Scientist: The target is a bacterial AB hydrolase-1 domain-containing protein.

Target sequence: MNGPTSVPSMTDLAASLGVRIHDPAPPRDVYWTRAGCRSHGFDWGGPGPAVLLLHGGGLNAHTWDFVCLGLRGAARLVALDLRGHGDSDWSDDYRIGAMAEDVVAAADRLGFDRVRLVGMSLGGVVAAQVAAAHPGRVERLALVDVAPGVDFDSTERVRTFMAGLGPVDAIDTVVDAALRVSPRADRARVTYRMRALFRRAPDGGWVPKGDPRPPDFPAILAAIDRLAAQLTGLPVLLVRGGRSRVLPQSTAERLIARVPDGELVVVPDAGHNVQEDDPAALITALRAFLTR

Starting minibinder: MTAEELLDEFEELYKKIKETNSPEKILDLFQKLYNIVYPYFLEFYKKVKNTSDKEDLKEYKRVRRKYNEIYFDAFFKLIDLEKKEE

In silico complex, binder last:
């Protein structure tokens, strides 16, 4: 039975966003354990260089679904759930360093001696920490919409309110709320995102996958401030959403001016979630960068 | 904390949320509401893996529905107040 809450096809949504799809098959689940935390990721397969993709705070590996559909075949792609997100375990330790070591453990589990990293927001901070702590393991680093001086205050109220969103009877409850805040947003894409962030409960309801405990936001901001020092010694791509209220253009330019081997790409019509707003444009930039 | 004690606390916080037109106070009261309910939802998440107890699920659904009523009323009140400030 297809009610108004039925999940839109991943491939139909990707195609509607201009993503060219060669292989629509779902990814395989992969698991690894480090320091008592069992982590999860999606292995999209593919030949070529090993690429690990890291989501932003409050998201999960599904944020990369459209990007991975389009990049598939150009690289060996694995999208990770950071600890406390998606299908990875929750933990009492959410330090950036702990997350970075989980990423290294994923590479080891998958047999990747060296990797290329794509990190969105929080995921970019984690990727930079991997590069700094394990310089022989990271060949290139793409950052999506993060740099020292990001402005999270512009979204603080919405983020704080969304953090209190708990279990619901129906997924439409959260979809309707999101559309009331952003009335021009596409219902099918919002539904896809919310179904990715929640799982079905045995009672027929929906529970969030992510750890509901508040993040240590001061520690995250401090780690963001250290990004420039971590980006020496490897090629770096910074992708900015042109409509991003989080990462101003001048802030992005200041970071790249401090990175010896850096380049900046702006995706004009994307906000902070570039990978979901304009996956086709992000795929173009990532393919050019990650296959060199 | 029992479900009835949680629901009583919810009503007290909800009354205060309805009484204020301060966005900052609404966020503070919402944070208090969340802190009260979070342990209860966490315990249900643990039970979800193993439960077939229909009375526990019924009680959980009652708490969940009341929390959601308050949560969305507070959220949309906050949004409406911010529109007036523009």
């Amino acid at each position: 039975m297809n009610g108004p809450t039925s999940v839109p096809s991943m491939t139909d949504l990707a195609a509607s966003l201009g993503v060219r799809i060669h292989d629509p098959a779902p990814p395989r689940d992969v698991y690894w354990t480090r320091a008592g935390c069992r982590s999860h990721g999606f292995d999209w397969g593919g030949p070529g260089p090993a690429v690990l993709l890291l989501h932003g705070g409050g998201l999960n590996a599904h944020t990369w679904d459209f990007v991975c559909l389009g990049l598939r075949g150009a690289a060996r792609l694995v999208a990770l759930d950071l600890r406390g997100h998606g299908d990875s375990d929750w933990s009492d330790d959410y330090r950036i360093g702990a997350m970075a070591e989980d990423v290294v453990a994923a590479a080891d589990r998958l047999g990747f001696d060296r990797v290329r990293l794509v990190g969105m927001s929080l995921g970019g901070v984690v990727a930079a920490q991997v590069a700094a702590a394990h310089p022989g393991r990271v060949e290139r680093l793409a950052l999506v919409d993060v740099a020292p001086g990001v402005d999270f205050d512009s979204t603080e109220r919405v983020r704080t309110f969304m953090a209190g969103l708990g279990p619901v009877d129906a997924i439409d409850t959260v979809v309707d709320a999101a559309l009331r805040v952003s009335p021009r947003a596409d219902r099918a894409r919002v539904t896809y995102r919310m179904r990715a962030l929640f799982r079905r409960a045995p009672d027929g309801g929906w529970v969030p996958k992510g750890d509901p405990r508040p993040p240590d936001f001061p520690a995250i901001l401090a780690a963001i401030d250290r990004l420039a020092a971590q980006l020496t010694g490897l090629p770096v791509l910074l992708v900015r959403g042109g409509r991003s209220r989080v990462l101003p253009q001048s802030t992005a330019e200041r970071l790249i001016a401090r990175v010896p081997d850096g380049e900046l790409v702006v995706v004009p019509d994307a906000g902070h979630n570039v990978q979901e707003d304009d996956p086709a444009a992000l795929i173009t930039a990532l393919r050019a960068f990650l296959t060199r | 904390m029992t479900a009835e004690e949680l629901l009583d606390e919810f009503e007290e916080l909800y009354k205060k949320i309805k009484e204020t037109n301060s966005p900052e106070k609404i966020l503070d009261l919402f944070q208090k509401l969340y802190n009260i309910v979070y342990p209860y939802f966490l315990e249900f998440y643990k039970k979800v893996k193993n439960t077939s107890d229909k009375e526990d699920l019924k009680e959980y659904k009652r708490v969940r529905r009341k929390y959601n009523e308050i949560y969305f009323d507070a959220f949309f009140k906050l949004i409406d107040l911010e529109k007036k400030e523009e």

Every structure and effect here is predicted, and none rests on binding measurements.

Give me a call on serine in place of the binder's Tyr71, with glutamine in place of Phe76: keep, cut, or indifferent?

Colleague: Indifferent; predicted binding is flat, so the starting design remains the incumbent. Both sit on binder helix 3. Tyr71 packs against the target's Phe161, Gly164 and Leu165 and makes backbone hydrogen bonds, while Phe76 rests on target Ala177 and Arg180. Their replacements only graze the surface, but new packing by binder Leu27 and Phe72 may compensate.

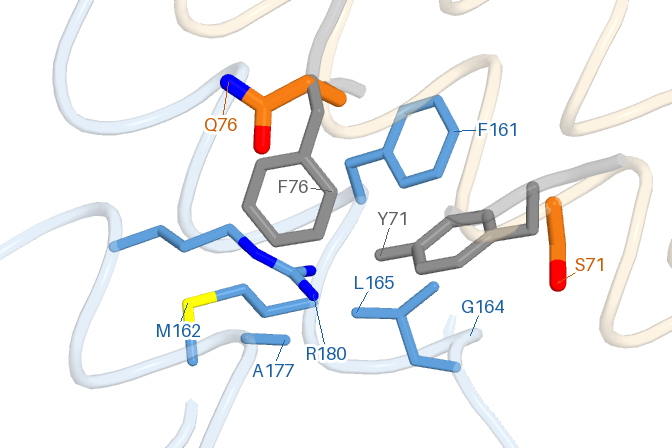
Serine in place of Tyr71 and glutamine in place of Phe76 near target Phe161, Leu165 and Arg180, with old side chains gray, new ones orange and target residues blue. Each close-up shows one of several predicted models, with close polar atoms joined by dashes; the text counts only contacts that most of the models share.

Scientist: What's the verdict on asparagine in place of Phe76, with arginine in place of Glu82?

Colleague: Unfavourable, with weaker predicted binding. Asn76 hydrogen-bonds to target Arg180 but leaves Ala177. Farther along helix 3, reversing the charge at 82 removes a salt bridge to target Arg157. That is a plausible cost, though neither substitution is isolated.

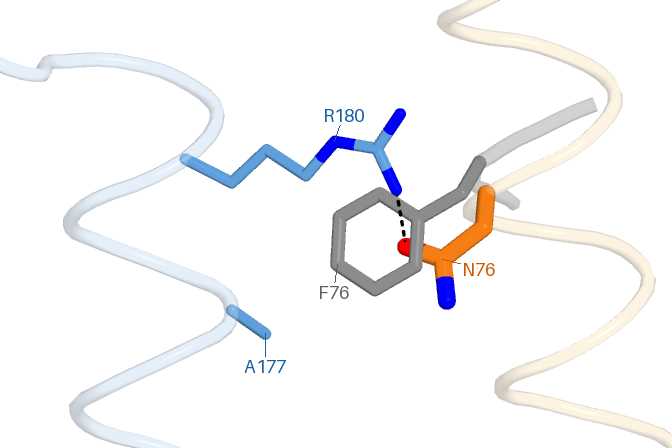
Asparagine in place of Phe76, beside target Ala177 and Arg180.

Scientist: With serine in place of Asn68 and phenylalanine in place of Tyr71, does the variant bind less or more avidly than the incumbent?

Colleague: About equally avidly, as modelled. Ser68 preserves the hydrogen bond to the backbone of target Pro167. Phe71 keeps the ring's packing without the tyrosine's hydrogen bonds, suggesting the hydroxyl is dispensable.

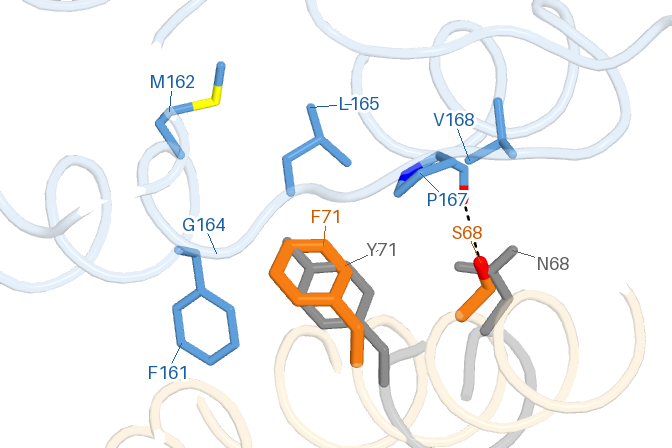
Serine in place of Asn68 and phenylalanine in place of Tyr71, near target Phe161, Leu165 and Pro167.

Scientist: Does histidine in place of Phe72, with tyrosine in place of Phe75, weaken binding?

Colleague: Yes, greatly, according to the prediction. Phe72 ordinarily covers the target's Leu165, Thr173 and Ala177, and Phe75 covers its Phe161 and Val181. The variant cannot be placed reliably on the target, so its contacts are unknown. This largely hydrophobic patch may resist more polar rings, but either substitution could be responsible.

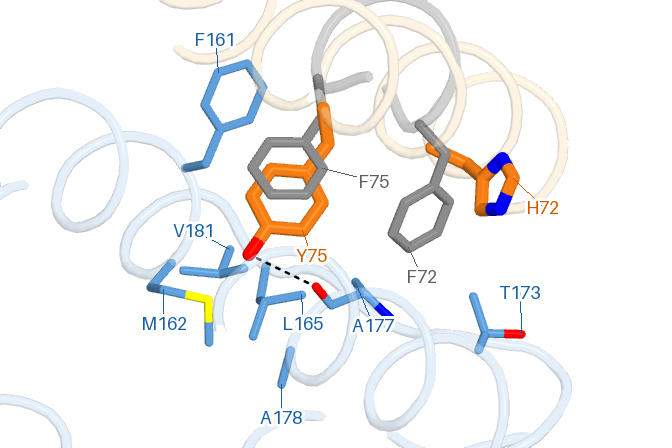
Histidine in place of Phe72 and tyrosine in place of Phe75, with target Phe161, Leu165, Ala177 and Val181.

Scientist: What does alanine in place of Tyr34, with aspartate in place of Phe76, do to affinity?

Colleague: Nothing meaningful; computed affinity holds steady, and the incumbent stays. On helix 2, Ala34 gives up a hydrogen bond to the backbone of target Pro212 and most contact with Gly164. Asp76 forms a salt bridge with target Arg180, which may offset that loss.

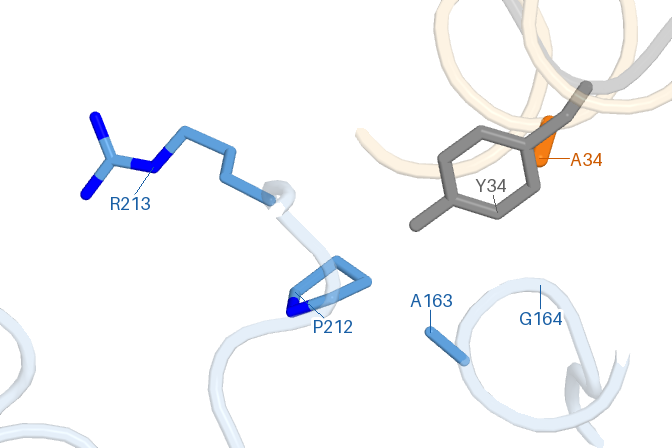
Alanine in place of Tyr34, near target Gly164 and Pro212.

Scientist: What happens when the binder carries proline in place of Phe75?

Colleague: Predicted binding deteriorates. Position 75 loses its hold on target Phe161 and Val181, and neighbouring Phe76 slips off target Ala177. Proline lacks both the ring's reach and a backbone NH, so lost packing and a disturbed helix could each contribute.

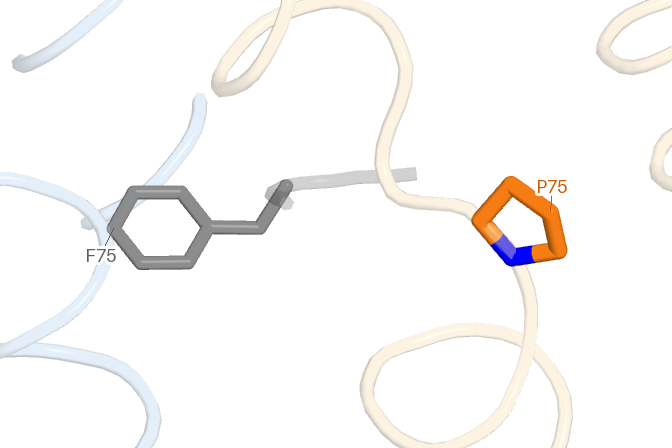
Proline in place of Phe75, with the old binder overlaid on the new pose and no target residue near enough to draw.

Scientist: Keep, cut, or indifferent on threonine in place of Leu78, with phenylalanine in place of Asp80?

Colleague: Indifferent; modelled binding is level, so neither is retained. Leu78 only brushes target Arg157 and Phe161, and Asp80 brushes Arg180. Thr78 settles against Phe161, while Phe80 finds no lasting partner. These helix 3 positions seem peripheral.

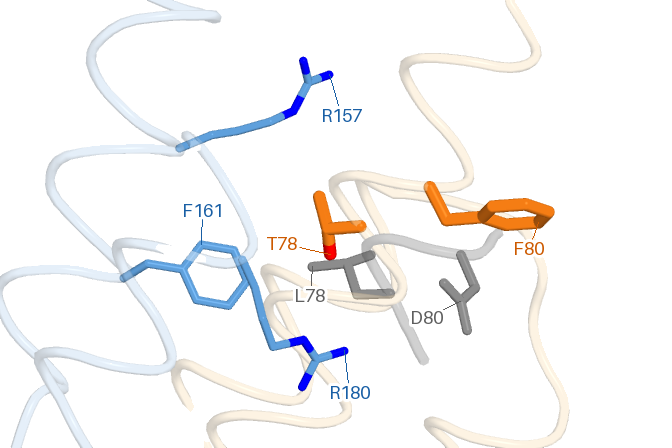
Threonine in place of Leu78 and phenylalanine in place of Asp80, with target Arg157, Phe161 and Arg180.

Scientist: What's the verdict on glutamine in place of Asn35, with arginine in place of Phe44?

Colleague: Favourable: predicted binding improves, and this variant becomes the incumbent. Neither helix 2 position makes sustained contact with the target, before or after. Binder Leu27 gains packing on target Thr160, but that also happens in neutral variants, so the contacts leave the improvement unexplained.

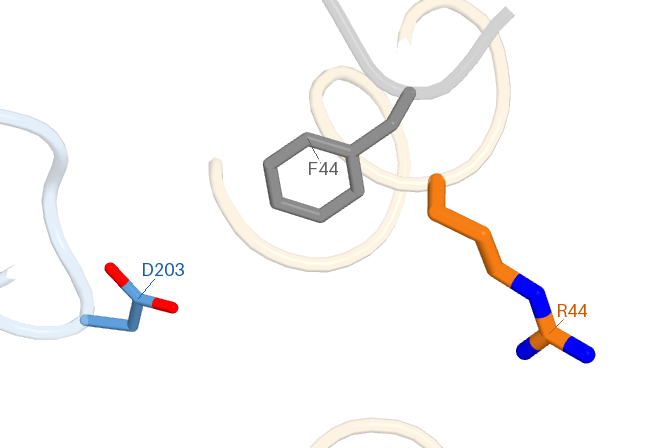
Arginine in place of Phe44, with target Asp203.

Scientist: With methionine in place of Tyr45 and phenylalanine in place of Tyr71, does the binder hold less or more avidly?

Colleague: More avidly, by prediction, and both carry forward. In the incumbent, Tyr45 on helix 2 lies against target Ala201, Pro202 and Val207. Flexible, nonpolar Met45 keeps Val207 and reaches Trp90 and Pro167 instead. Phe71 loses a backbone hydrogen bond but adds packing on target Met162. Its earlier pairing was neutral, which hints at methionine's contribution without establishing it.

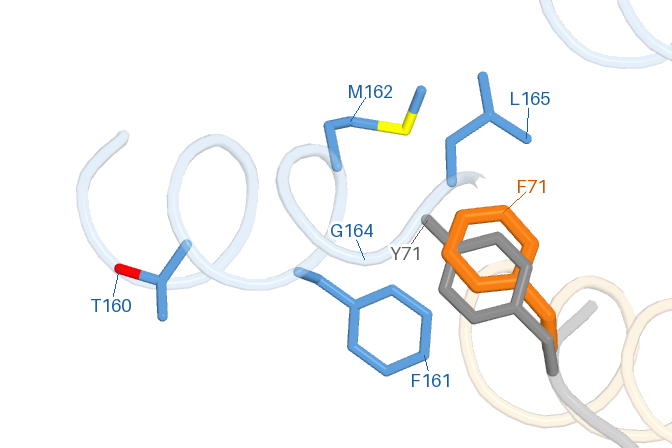
Phenylalanine in place of Tyr71, beside target Phe161, Met162, Gly164 and Leu165.

Scientist: Does phenylalanine in place of Leu57, with arginine in place of Glu85, weaken binding?

Colleague: Yes, it is predicted to, so both are dropped. Position 57 on helix 3 touches target Asp203 either way. Near the binder's end, Glu85 forms a salt bridge with target Arg157, whereas Arg85 puts two positive charges together. Repulsion is a reasonable suspect, echoing the reversal at 82.

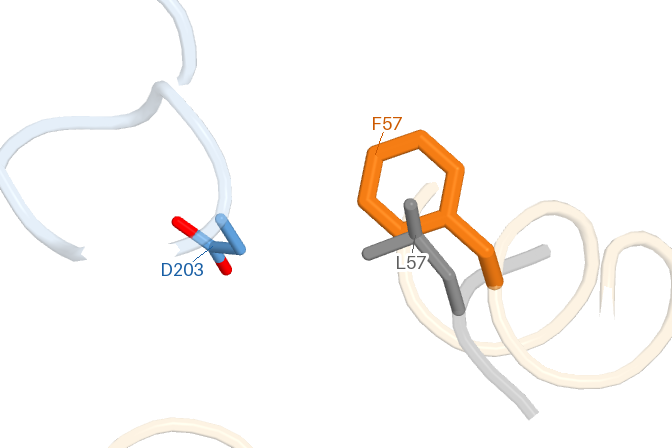
Phenylalanine in place of Leu57, next to target Asp203.

Scientist: What does glutamate in place of Tyr67, with aspartate in place of Phe76, do to affinity?

Colleague: It lowers computed affinity sharply. Tyr67 on helix 3 hydrogen-bonds to the backbone of target Gly164; glutamate hardly reaches that spot and cannot donate to a carbonyl. Asp76 again pairs with target Arg180. Since it appeared in a neutral variant earlier, suspicion falls mainly on position 67.

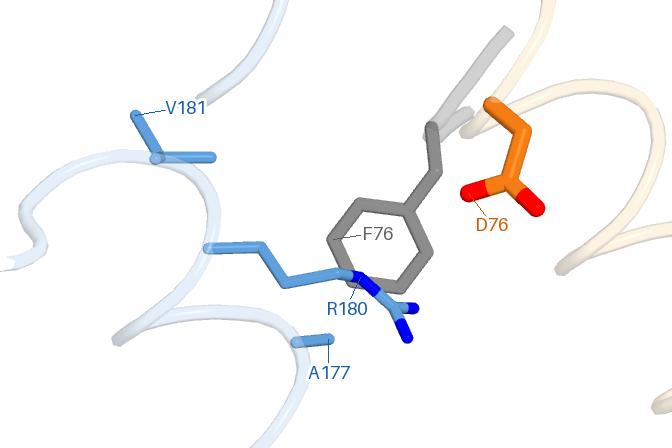
Aspartate in place of Phe76, near target Ala177, Arg180 and Val181.

Scientist: What happens with threonine in place of Arg65 and methionine in place of Phe76?

Colleague: Binding is expected to deteriorate greatly. Short, uncharged Thr65 loses the salt bridge from helix 3 to target Asp169, and binder Arg64 stops packing on that aspartate too. Met76 keeps target Arg180 but not Ala177. Neutral variants have also lost that Ala177 contact, so the missing arginine looks the likelier cause.

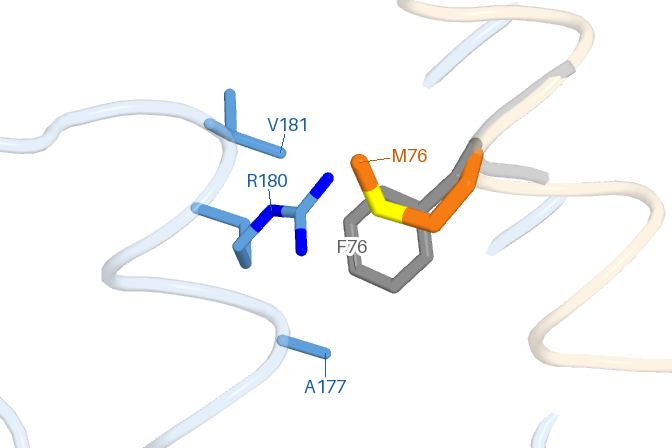
Methionine in place of Phe76, near target Ala177, Arg180 and Val181.

Scientist: Give me a call on lysine in place of Phe71.

Colleague: Cut; predicted binding worsens. The ring spans target Phe161, Met162, Gly164 and Leu165, while lysine retains only Phe161. Serine was tolerated here in an earlier pair, so the trouble may be a charge on this nonpolar surface, beyond any lost packing.

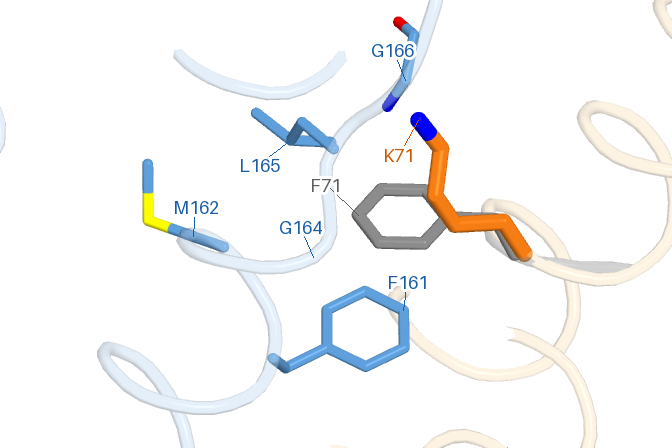
Lysine in place of Phe71, beside target Phe161, Met162, Gly164 and Leu165.

Scientist: And the verdict on arginine in place of Leu27?

Colleague: Neutral. Modelled binding is essentially unchanged, and leucine stays. This helix 2 residue trades packing on target Arg157, Thr160 and Phe161 for a salt bridge with Glu156. The exchange appears roughly even.

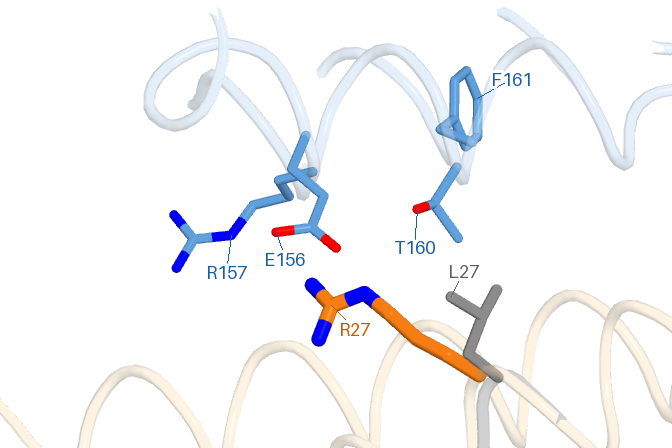
Arginine in place of Leu27, near target Glu156, Arg157, Thr160 and Phe161.

Scientist: Does a variant with tyrosine in place of Phe30 and threonine in place of Tyr67 bind less or more avidly?

Colleague: Far less avidly, as computed, and the binder shifts on the target. Tyr30 on helix 2 keeps target Phe161 but loses Gly164, and Thr67 loses the hydrogen bond to that same glycine. Both variants lacking Tyr67 fare badly, suggesting it is an anchor, although each carries another substitution.

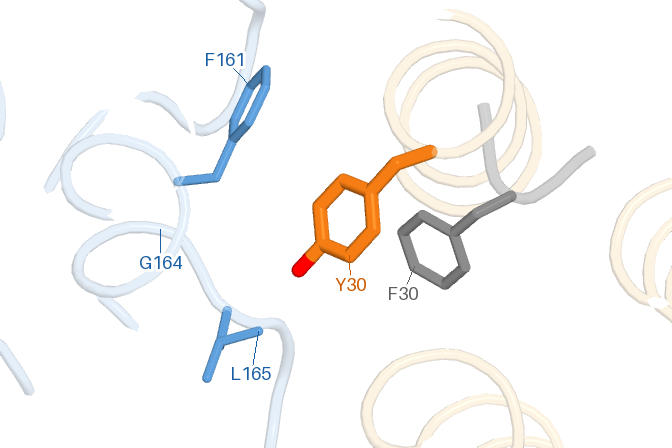
Tyrosine in place of Phe30, near target Phe161, Gly164 and Leu165.

Scientist: Does tryptophan in place of Phe41 weaken binding?

Colleague: No, it strengthens predicted binding and is kept. Phe41 on helix 2 packs only on target Pro167, while tryptophan also reaches Gly166 and Pro212. Binder Tyr38 and Leu42 gain contacts with target Pro214 and Pro212, respectively, although Leu27 and Phe30 leave Phe161. Aromatic faces pack well against prolines, and the broader ring probably helps by bridging two target loops.

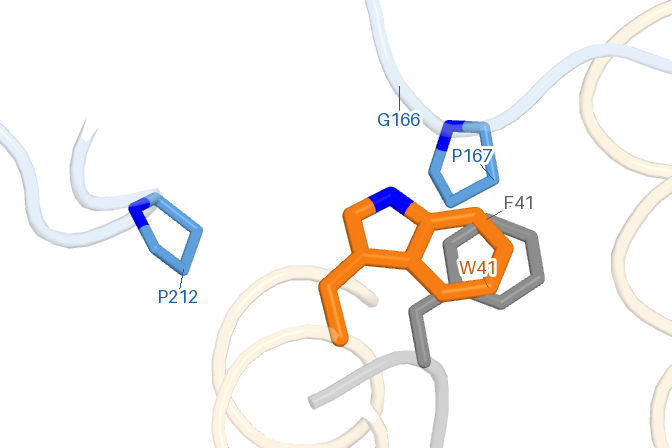
Tryptophan in place of Phe41, against target Gly166, Pro167 and Pro212.

Scientist: Which design is best overall?

Colleague: That variant, carrying Gln35, Trp41, Arg44, Met45 and Phe71. It is predicted to bind far better than the start, with a confidently modelled interface.

Final sequence: MTAEELLDEFEELYKKIKETNSPEKILDLFQKLYQIVYPYWLERMKKVKNTSDKEDLKEYKRVRRKYNEIFFDAFFKLIDLEKKEE

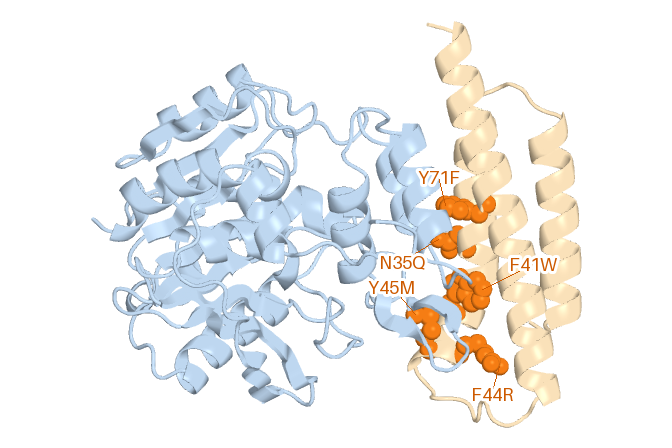
The whole final complex, with the target pale blue, the binder pale orange and side chains that differ from the start as orange spheres.

Scientist: So what does this target want from a binder?

Colleague: The predictions favor nonpolar rings at binder positions 71, 72 and 75, covering the target's patch of Phe161, Leu165, Ala177 and Val181. They favor tryptophan at 41 against the target's loop prolines and, less certainly, methionine at 45 beside target Trp90 and Val207.

The polar contacts that look worth preserving are binder Tyr67 to the target's Gly164 backbone, binder Arg64 and Arg65 to target Asp169, and acidic residues at 82 and 85 near target Arg157, though that evidence is indirect or comes from paired substitutions. Binder positions 27, 34, 68, 76, 78 and 80 appear more forgiving.

The predictions argue against proline at 75, lysine at 71, more polar rings at 72 and 75 together, replacing Tyr67 or Arg65 with shorter side chains, and positive charge at 82 or 85.